Redesigning a minibinder against a conserved Enterobacterales protein

The target was a conserved protein from Enterobacterales, or possibly one domain of it, and the starting design was a helical minibinder of 68 residues. Nothing was measured in a lab: every structure and outcome here is a computer prediction.

Target sequence: MKKVLIAGFISLAAGAFSFSAHAQQGGWNTNLTGPSFQYKGALASSPALLPPSGLGVTAAQSVTVIYWRYQLKSPAPIDLAVKLCAANRCVNLDGASGQTYGLQGVPANSEFRMLFYVPGSGRMVTSVDVASNEISVNYK

Starting design: MIEKLQKFFNKLIEQNSKDFNGLFKIAKKMLKEADDEEKEKLKEQIKLVALWLFDADEFEEFEKKFKE

A model of the two together, with the target as the first chain:
């Protein structure tokens, strides 16, 4: 193999051409505020969570793992359900932070959203105010 | 108008059920009755409800039929 040390030979590369050698992996992070809602039974969405402009992330790159976190201004209602969604599917989020492989394979430049729902009906005593929705999307 | 969609959605969640045809029917009726300003908000809500309820294949089918 590279006895000869093409040292740079080609670096190559490959070696499997290499794969990790070119660091084709990457990641982006976005953090946005909202939504705010006060009625049970309503499905509420964060703003669109998109790659920061100028990063050159494209649909040719695919998500691997997403680290996620959301923060509320007040304690969560007991029955609060939260999902992280891409264009055509969602994954359930347990707790207020974590990681998920459930969106593996979606385009890395996808628009993501967090969706919030409290089952039931009627107005809650304290509104649900999402102070922060943060995702760190890793891709290859 | 969105309240009607929310009540339907909440009912499906309480029953732990999906009702693809029911959602489709109520969504089309509501969009037919909505004015232009309400239509855009309603379309977004219908999409979010479908996204919450359905898996990827079901959601794609719903969206395809809905655009007809």

The binder sat across several target strands and their neighboring loops. Its first helix lay against target Gly41, Ala42, Leu43, Tyr117 and Gly120. From its third helix, Trp52 spread over target Leu43, Ala81, Lys83, Leu115 and Tyr117, while Glu44 formed a salt bridge with target Arg113. Its fourth helix met target Asn88. Each trial made a few replacements in the working design, meaning the best binder so far.

1. The first trial combined F9M, L48V and F59H. Phe9 had rested on target Leu43 and Tyr117, Leu48 on target Leu43 and Leu115, and Phe59 on target Asn88. With these replacements, predicted binding appeared greatly diminished. All three new residues kept their partners, although binder Glu60 lost target Asn88. The smaller or more flexible side chains may have fitted less snugly, but their effects could not be separated.

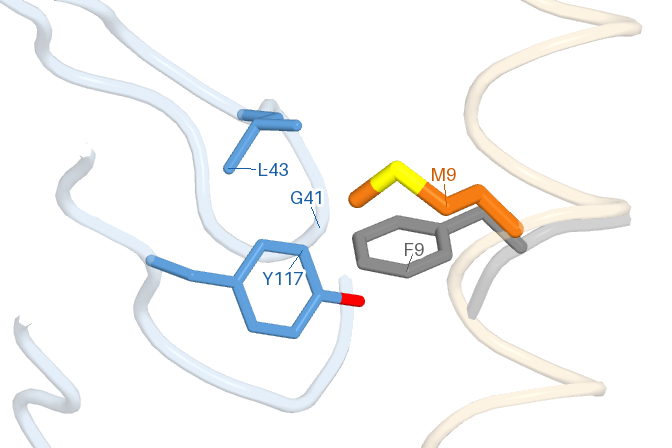
F9M beside target Gly41, Leu43 and Tyr117, with the old side chain gray, the new one orange and target residues blue. These views use one predicted model apiece and draw its polar contacts as dashes; some don't hold up in repeat predictions, and the text doesn't count them.

2. F9E came with Q45M, replacing the ring on target Leu43 and Tyr117 and a third-helix glutamine that only grazed that leucine. Checked in silico, the pair looked like a major downgrade. Neither new residue held a lasting contact, and gains elsewhere did not compensate. A charged glutamate was probably a poor match for this hydrophobic patch.

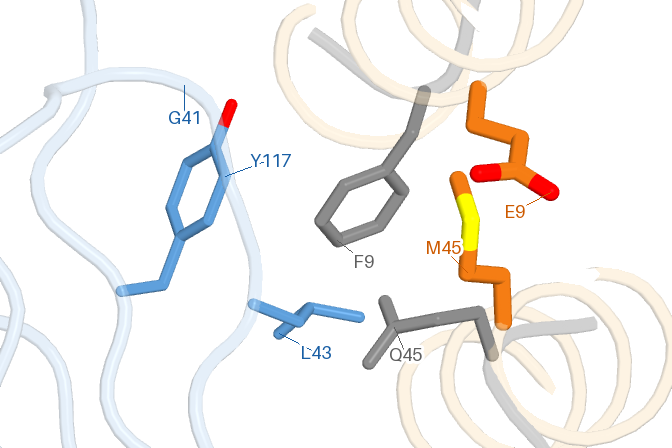
F9E and Q45M with target Gly41, Leu43 and Tyr117.

3. Next came Q6N, N10D and D35P. Gln6 had touched target Ala42, Asn10 had hydrogen-bonded to target Tyr117 and the Gly120 backbone, and Asp35 lay in a loop off the interface. Predicted binding was steady, so the working design stayed. Asn6 added target Gly41, and Asp10 kept both hydrogen bonds, suggesting that the similarly shaped aspartate could do asparagine's job.

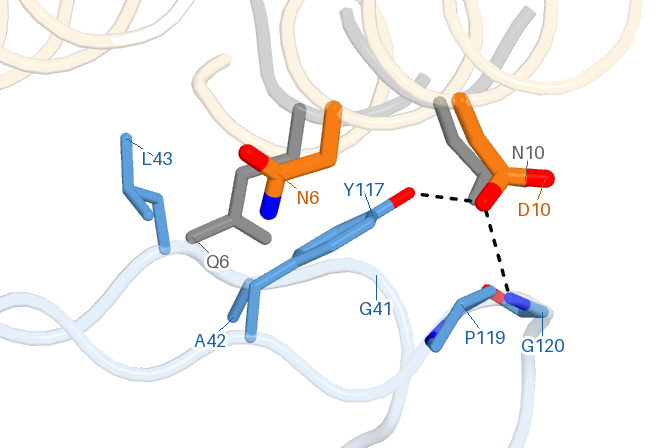
N10D and Q6N near target Gly41, Ala42, Tyr117 and Gly120.

4. A56S and E60D altered the fourth helix, where Ala56 had brushed target Asn88 and Arg89, and Glu60 had hydrogen-bonded to that asparagine. In their presence, modelled binding appeared unaffected. Ser56 settled against both target residues, and the shorter Asp60 preserved the hydrogen bond. The closer contact apparently added little, and neither replacement was kept.

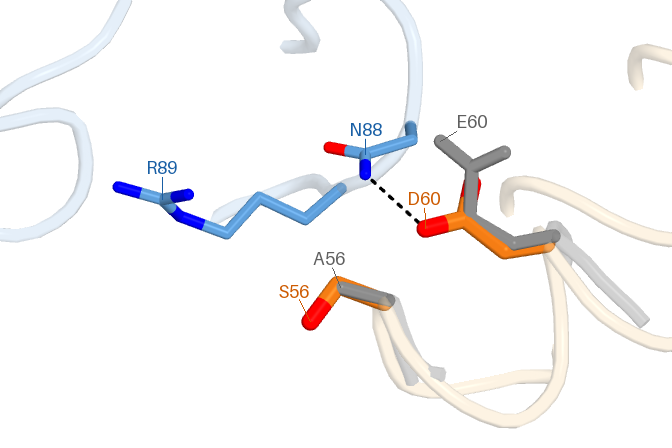
A56S and E60D with target Asn88 and Arg89.

5. This trial made Q6H, W52V and D55T. Gln6 had met target Ala42, Trp52 had spanned the target's strands, and Asp55, in a loop, had skimmed target Asn88. The computed result looked like a downgrade. His6 gained target Leu43, but Val52 reached only target Leu43 and Lys83, and the backbone hydrogen bond to that lysine disappeared. Valine was probably too small to cover tryptophan's footprint, though it was not tested alone.

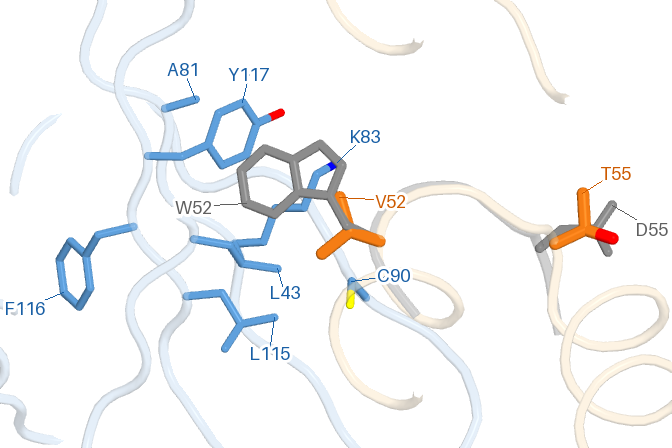
W52V and D55T with target Leu43, Ala81, Lys83, Leu115 and Tyr117.

6. D55N and A56E changed neighbors that had lightly touched target Asn88 and, for Ala56, target Arg89. Predicted binding held level, and the pair was set aside. Glu56 made a hydrogen bond to target Asn88 and a salt bridge to target Arg89, while binder Glu60 lost its packing on the asparagine. The gains may have been offset by that loss or by the cost of removing water from charged groups.

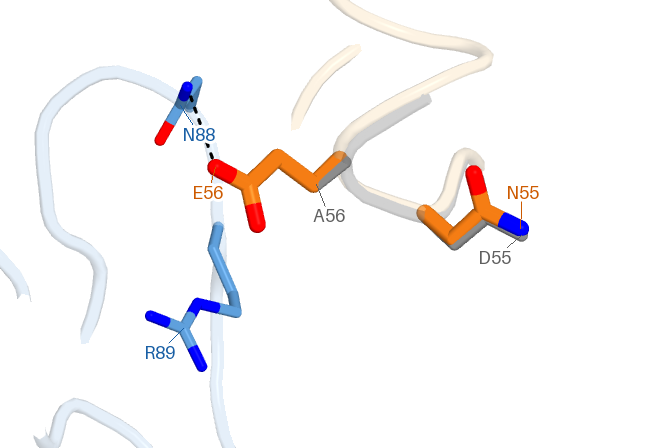
A56E and D55N with target Asn88 and Arg89.

7. L48V and E60A shortened the leucine on target Leu43 and Leu115 and the glutamate bonded to target Asn88. With both present, predicted binding appeared diminished. Val48 kept its partners, but Ala60 had none, and binder Leu51 slipped off target Cys85 and Arg89. The missing hydrogen bond, looser packing or both could have been responsible.

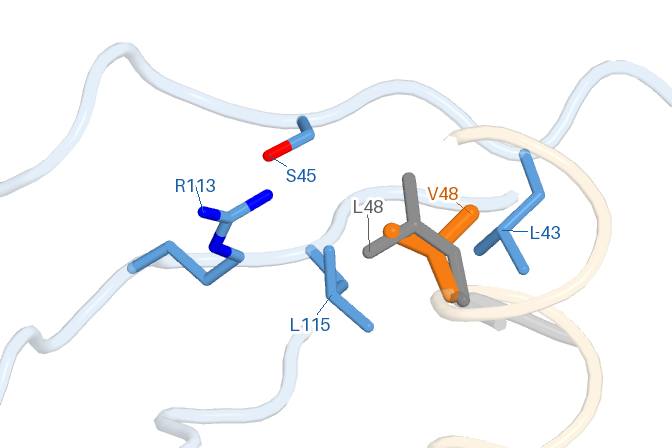
L48V among target Leu43, Ser45, Arg113 and Leu115.

8. F9L and E60Y replaced the ring on target Leu43 and Tyr117 and the glutamate at target Asn88. In silico, this looked like a large downgrade. Leu9 touched the same residues as phenylalanine had, while Tyr60 found no stable partner. Hydrophobicity alone may not have been enough at position 9, although the lost bond at position 60 clouded that reading.

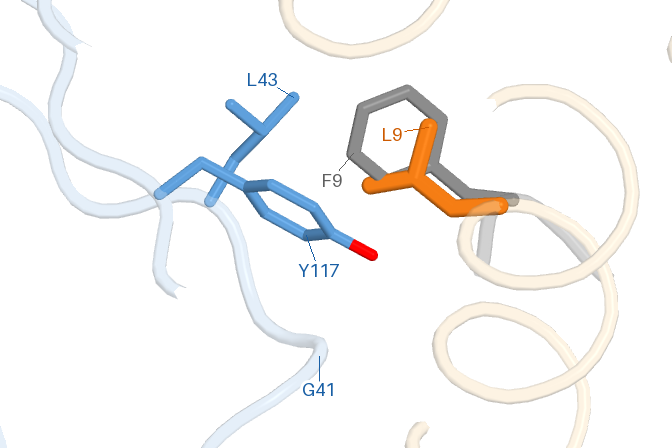
F9L beside target Gly41, Leu43 and Tyr117.

9. Q6H was paired with A56E. Gln6 had leaned on target Ala42, and Ala56 had just reached target Asn88 and Arg89. For this pair, predicted binding was higher, and it became the working design. His6 covered target Ala42 and Leu43, Glu56 formed a salt bridge with target Arg89, and binder Val49 gained target Leu43. Added packing and charge pairing plausibly worked together, since neither replacement had brought a gain in its earlier combination.

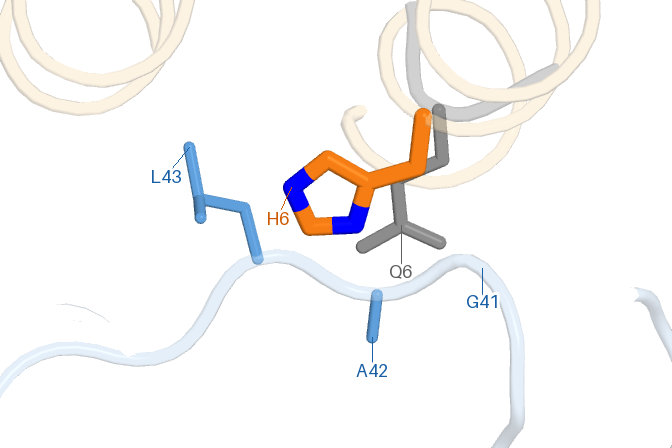
Q6H with target Gly41, Ala42 and Leu43.

10. N10D, K47R and E60N followed. Asn10 had bonded to target Tyr117 and Gly120, and Glu60 to target Asn88, while Lys47 in the third helix had no regular partner. Modelled binding appeared unchanged, and the set was not adopted. Asp10 and Asn60 preserved the hydrogen bonds, which probably explained the tolerance. Arg47 sat near the likewise positive target Arg113 without an evident net cost.

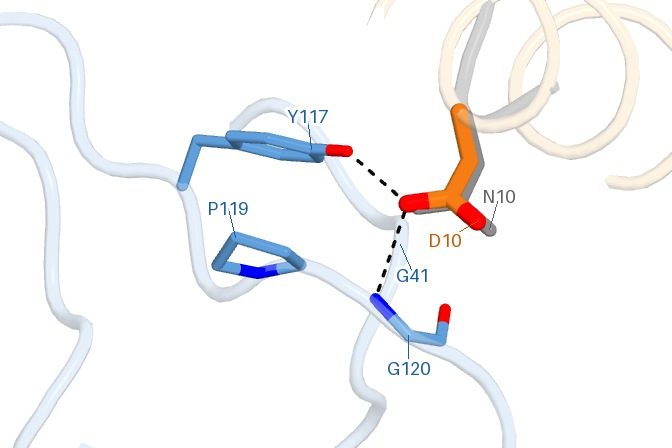
N10D with target Gly41, Tyr117, Pro119 and Gly120.

11. K47W, W52D and F59H were made together. Lys47 had been free of the target, Trp52 had covered the patch around target Leu115 and Tyr117, and Phe59 had touched target Asn88. Computationally, this looked like a severe downgrade. The binder could not be placed reliably, so no new contacts could be read. Putting a small charged residue where tryptophan had covered hydrophobic surface was the likeliest cause, though an unproven one.

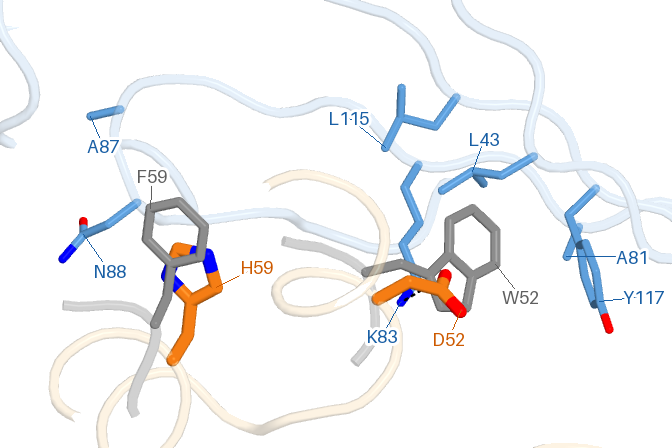
W52D and F59H with target Leu43, Lys83, Asn88, Leu115 and Tyr117.

12. N10D and E60N returned with E68Q, changing the residues bonded to target Tyr117, Gly120 and Asn88 along with the binder's unengaged last residue. Predicted binding was steady, and nothing was carried forward. The hydrogen bonds survived and Gln68 stayed off the target. At positions 10 and 60, hydrogen bonding seemed to matter more than charge.

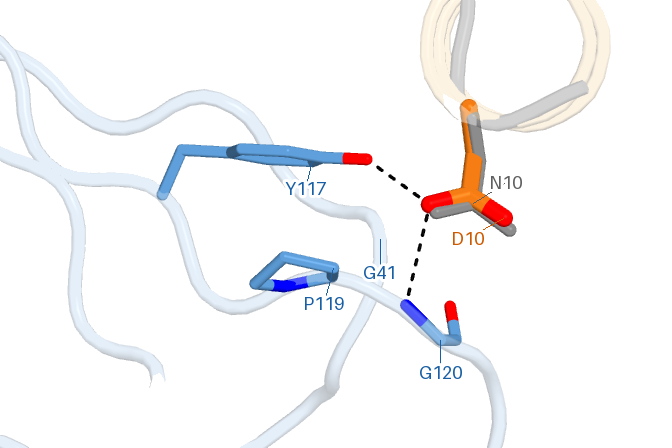
N10D near target Gly41, Tyr117, Pro119 and Gly120.

13. F9N and L48I replaced the phenylalanine on target Leu43 and Tyr117 and the leucine on target Leu115. In their presence, predicted binding appeared sharply diminished. Ile48 touched both target leucines, but Asn9 traded the ring's packing for a hydrogen bond to the target's Gly41 backbone, and binder His6 lost target Leu43. The polar bond was probably a poor substitute for buried aromatic surface.

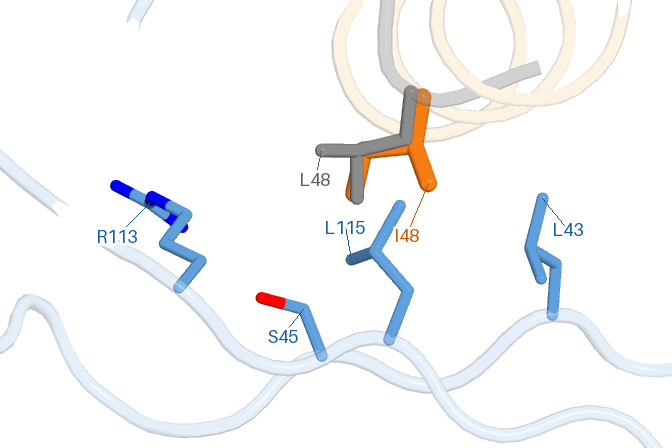
L48I among target Leu43, Ser45, Arg113 and Leu115.

14. N10D and K47R were now joined by E14Q. Asn10 had bonded to target Tyr117 and Gly120, whereas Glu14 and Lys47 had no persistent contacts. In silico this looked like an upgrade, and all three entered the working design. Asp10 kept its bonds and added packing on target Tyr117, Gln14 grazed target Pro119 and Gly120, and Arg47 lay near target Arg113. Removing a negative charge one helical turn from Asp10 may have helped, but no trial isolated that effect.

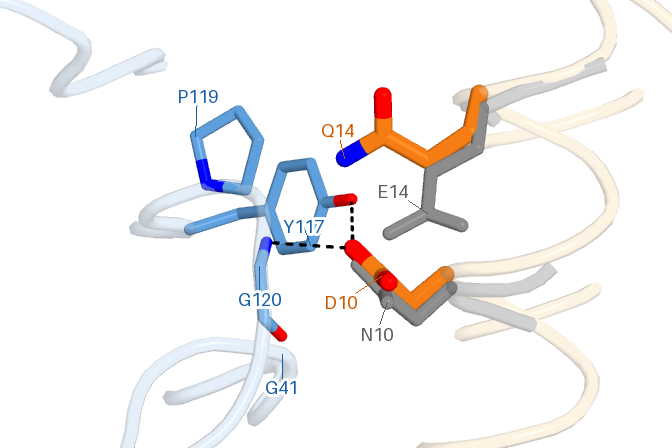
N10D and E14Q with target Gly41, Tyr117, Pro119 and Gly120.

15. H6L, L48M and E60G came next. His6 had covered target Ala42 and Leu43, Leu48 had met target Leu115, and Glu60 had bonded to target Asn88. Predicted binding was lower. Leu6 made only glancing contact, Met48 shifted to target Leu43 and Ser45, and Gly60 lost touch. Binder Glu44 also lost its salt bridge, so the cost may have been spread across the interface.

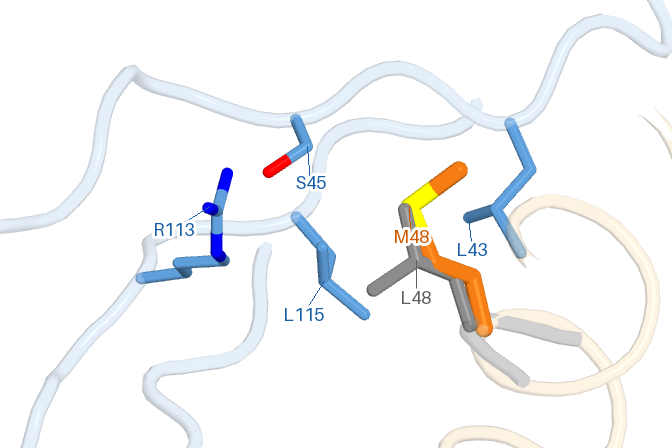
L48M among target Leu43, Ser45, Arg113 and Leu115.

16. Q14M and Q45D replaced two glutamines with faint contacts, the first to target Pro119 and Gly120, the second to target Leu43. With these in place, modelled binding appeared much diminished. Neither new residue engaged the target, and binder His6 and Val49 both lost target Leu43. A charge near that leucine may have been unfavorable, but the contacts did not fully explain so large a drop.

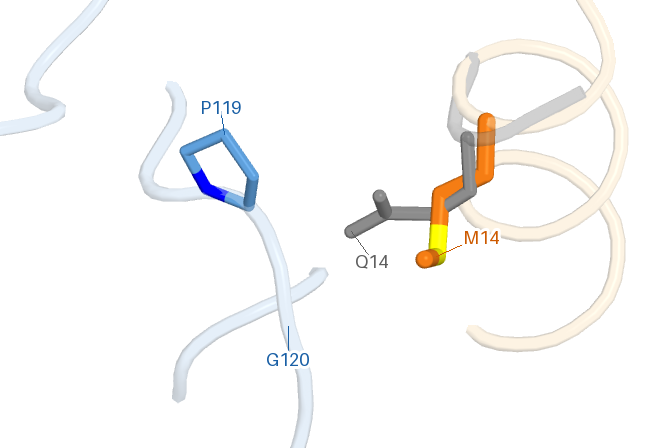
Q14M beside target Pro119 and Gly120.

17. M30L, in the second helix, and D55N, in a loop, changed residues with no sustained target contact. The computed result looked like a wash, leaving the working design as it was. Both new residues also stayed off the target, presumably why these mild changes mattered so little.

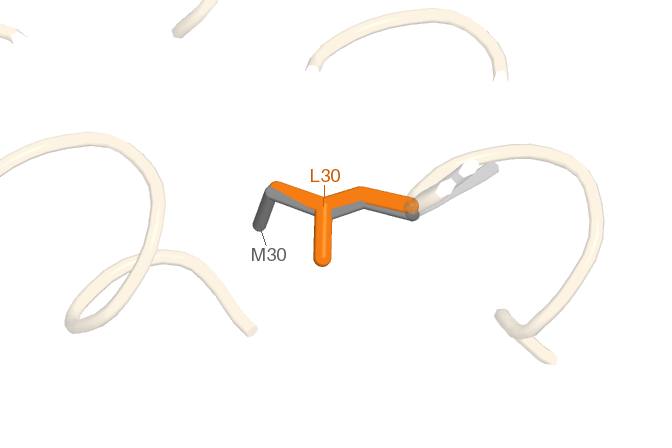
M30L, with no target residue close enough to draw.

18. D10F, I13V and E56H were combined. Asp10 had bonded to target Tyr117 and Gly120, Ile13 had rested on that tyrosine, and Glu56 had paired with target Arg89. For this set, predicted binding was lower. Val13 kept its contact, but Phe10 lay on target Pro119 and Gly120 without hydrogen bonds. His56 bonded to target Asn88, yet the salt bridges to target Arg89 and Arg113 were gone. These polar losses probably outweighed the new contacts.

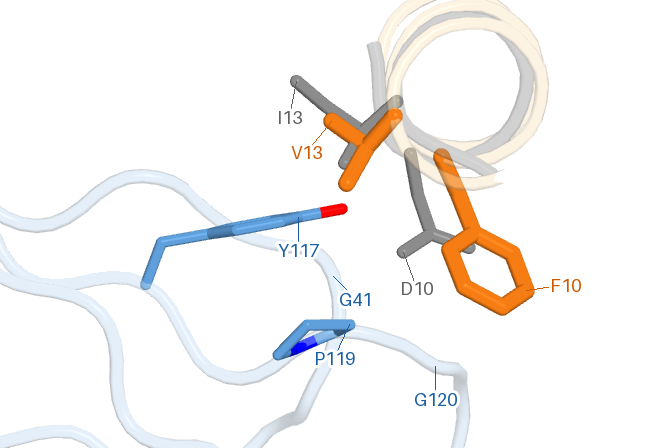
D10F and I13V with target Gly41, Tyr117, Pro119 and Gly120.

The best design overall came from trial 14 and carried Q6H, N10D, E14Q, K47R and A56E. It was predicted to bind better than the start, with a confidently modelled interface.

Final design: MIEKLHKFFDKLIQQNSKDFNGLFKIAKKMLKEADDEEKEKLKEQIRLVALWLFDEDEFEEFEKKFKE

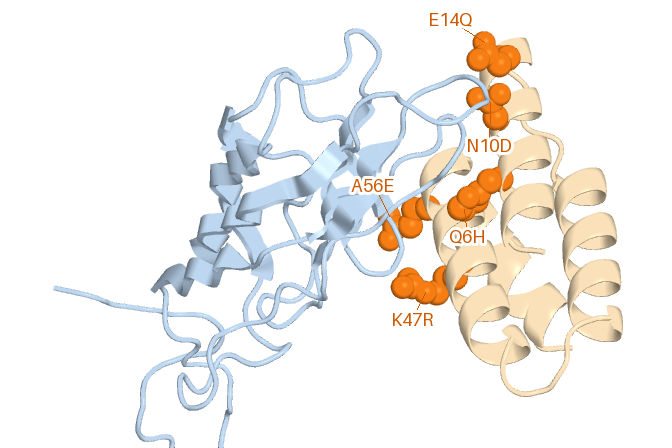
The final complex, with the target pale blue, the binder pale orange and the side chains that differ from the start as orange spheres.

The predictions favor a binder that covers target Leu43, Leu115 and Tyr117 with large hydrophobic side chains: aromatic Phe9 and Trp52, supported by Ile13, Leu48 and Val49. Every trial that replaced Phe9, Leu48 or Trp52 fared worse, although each included other replacements. Binder Leu51, never varied, and Phe59 extend the packing around target Asn88.

Around that core, the predictions favor matched polar groups on the binder: aspartate or asparagine at 10 for target Tyr117 and the Gly120 backbone, an acid or amide at 60 for target Asn88, and glutamates at 44 and 56 facing target Arg113 and Arg89. Binder His6, Gln14 and Arg47 belonged to favorable combinations, without individual proof. The changes to avoid appear to be shrinking or charging the core aromatics, giving up the hydrogen bonds at 10 and 60, and pairing methionine at 14 with aspartate at 45.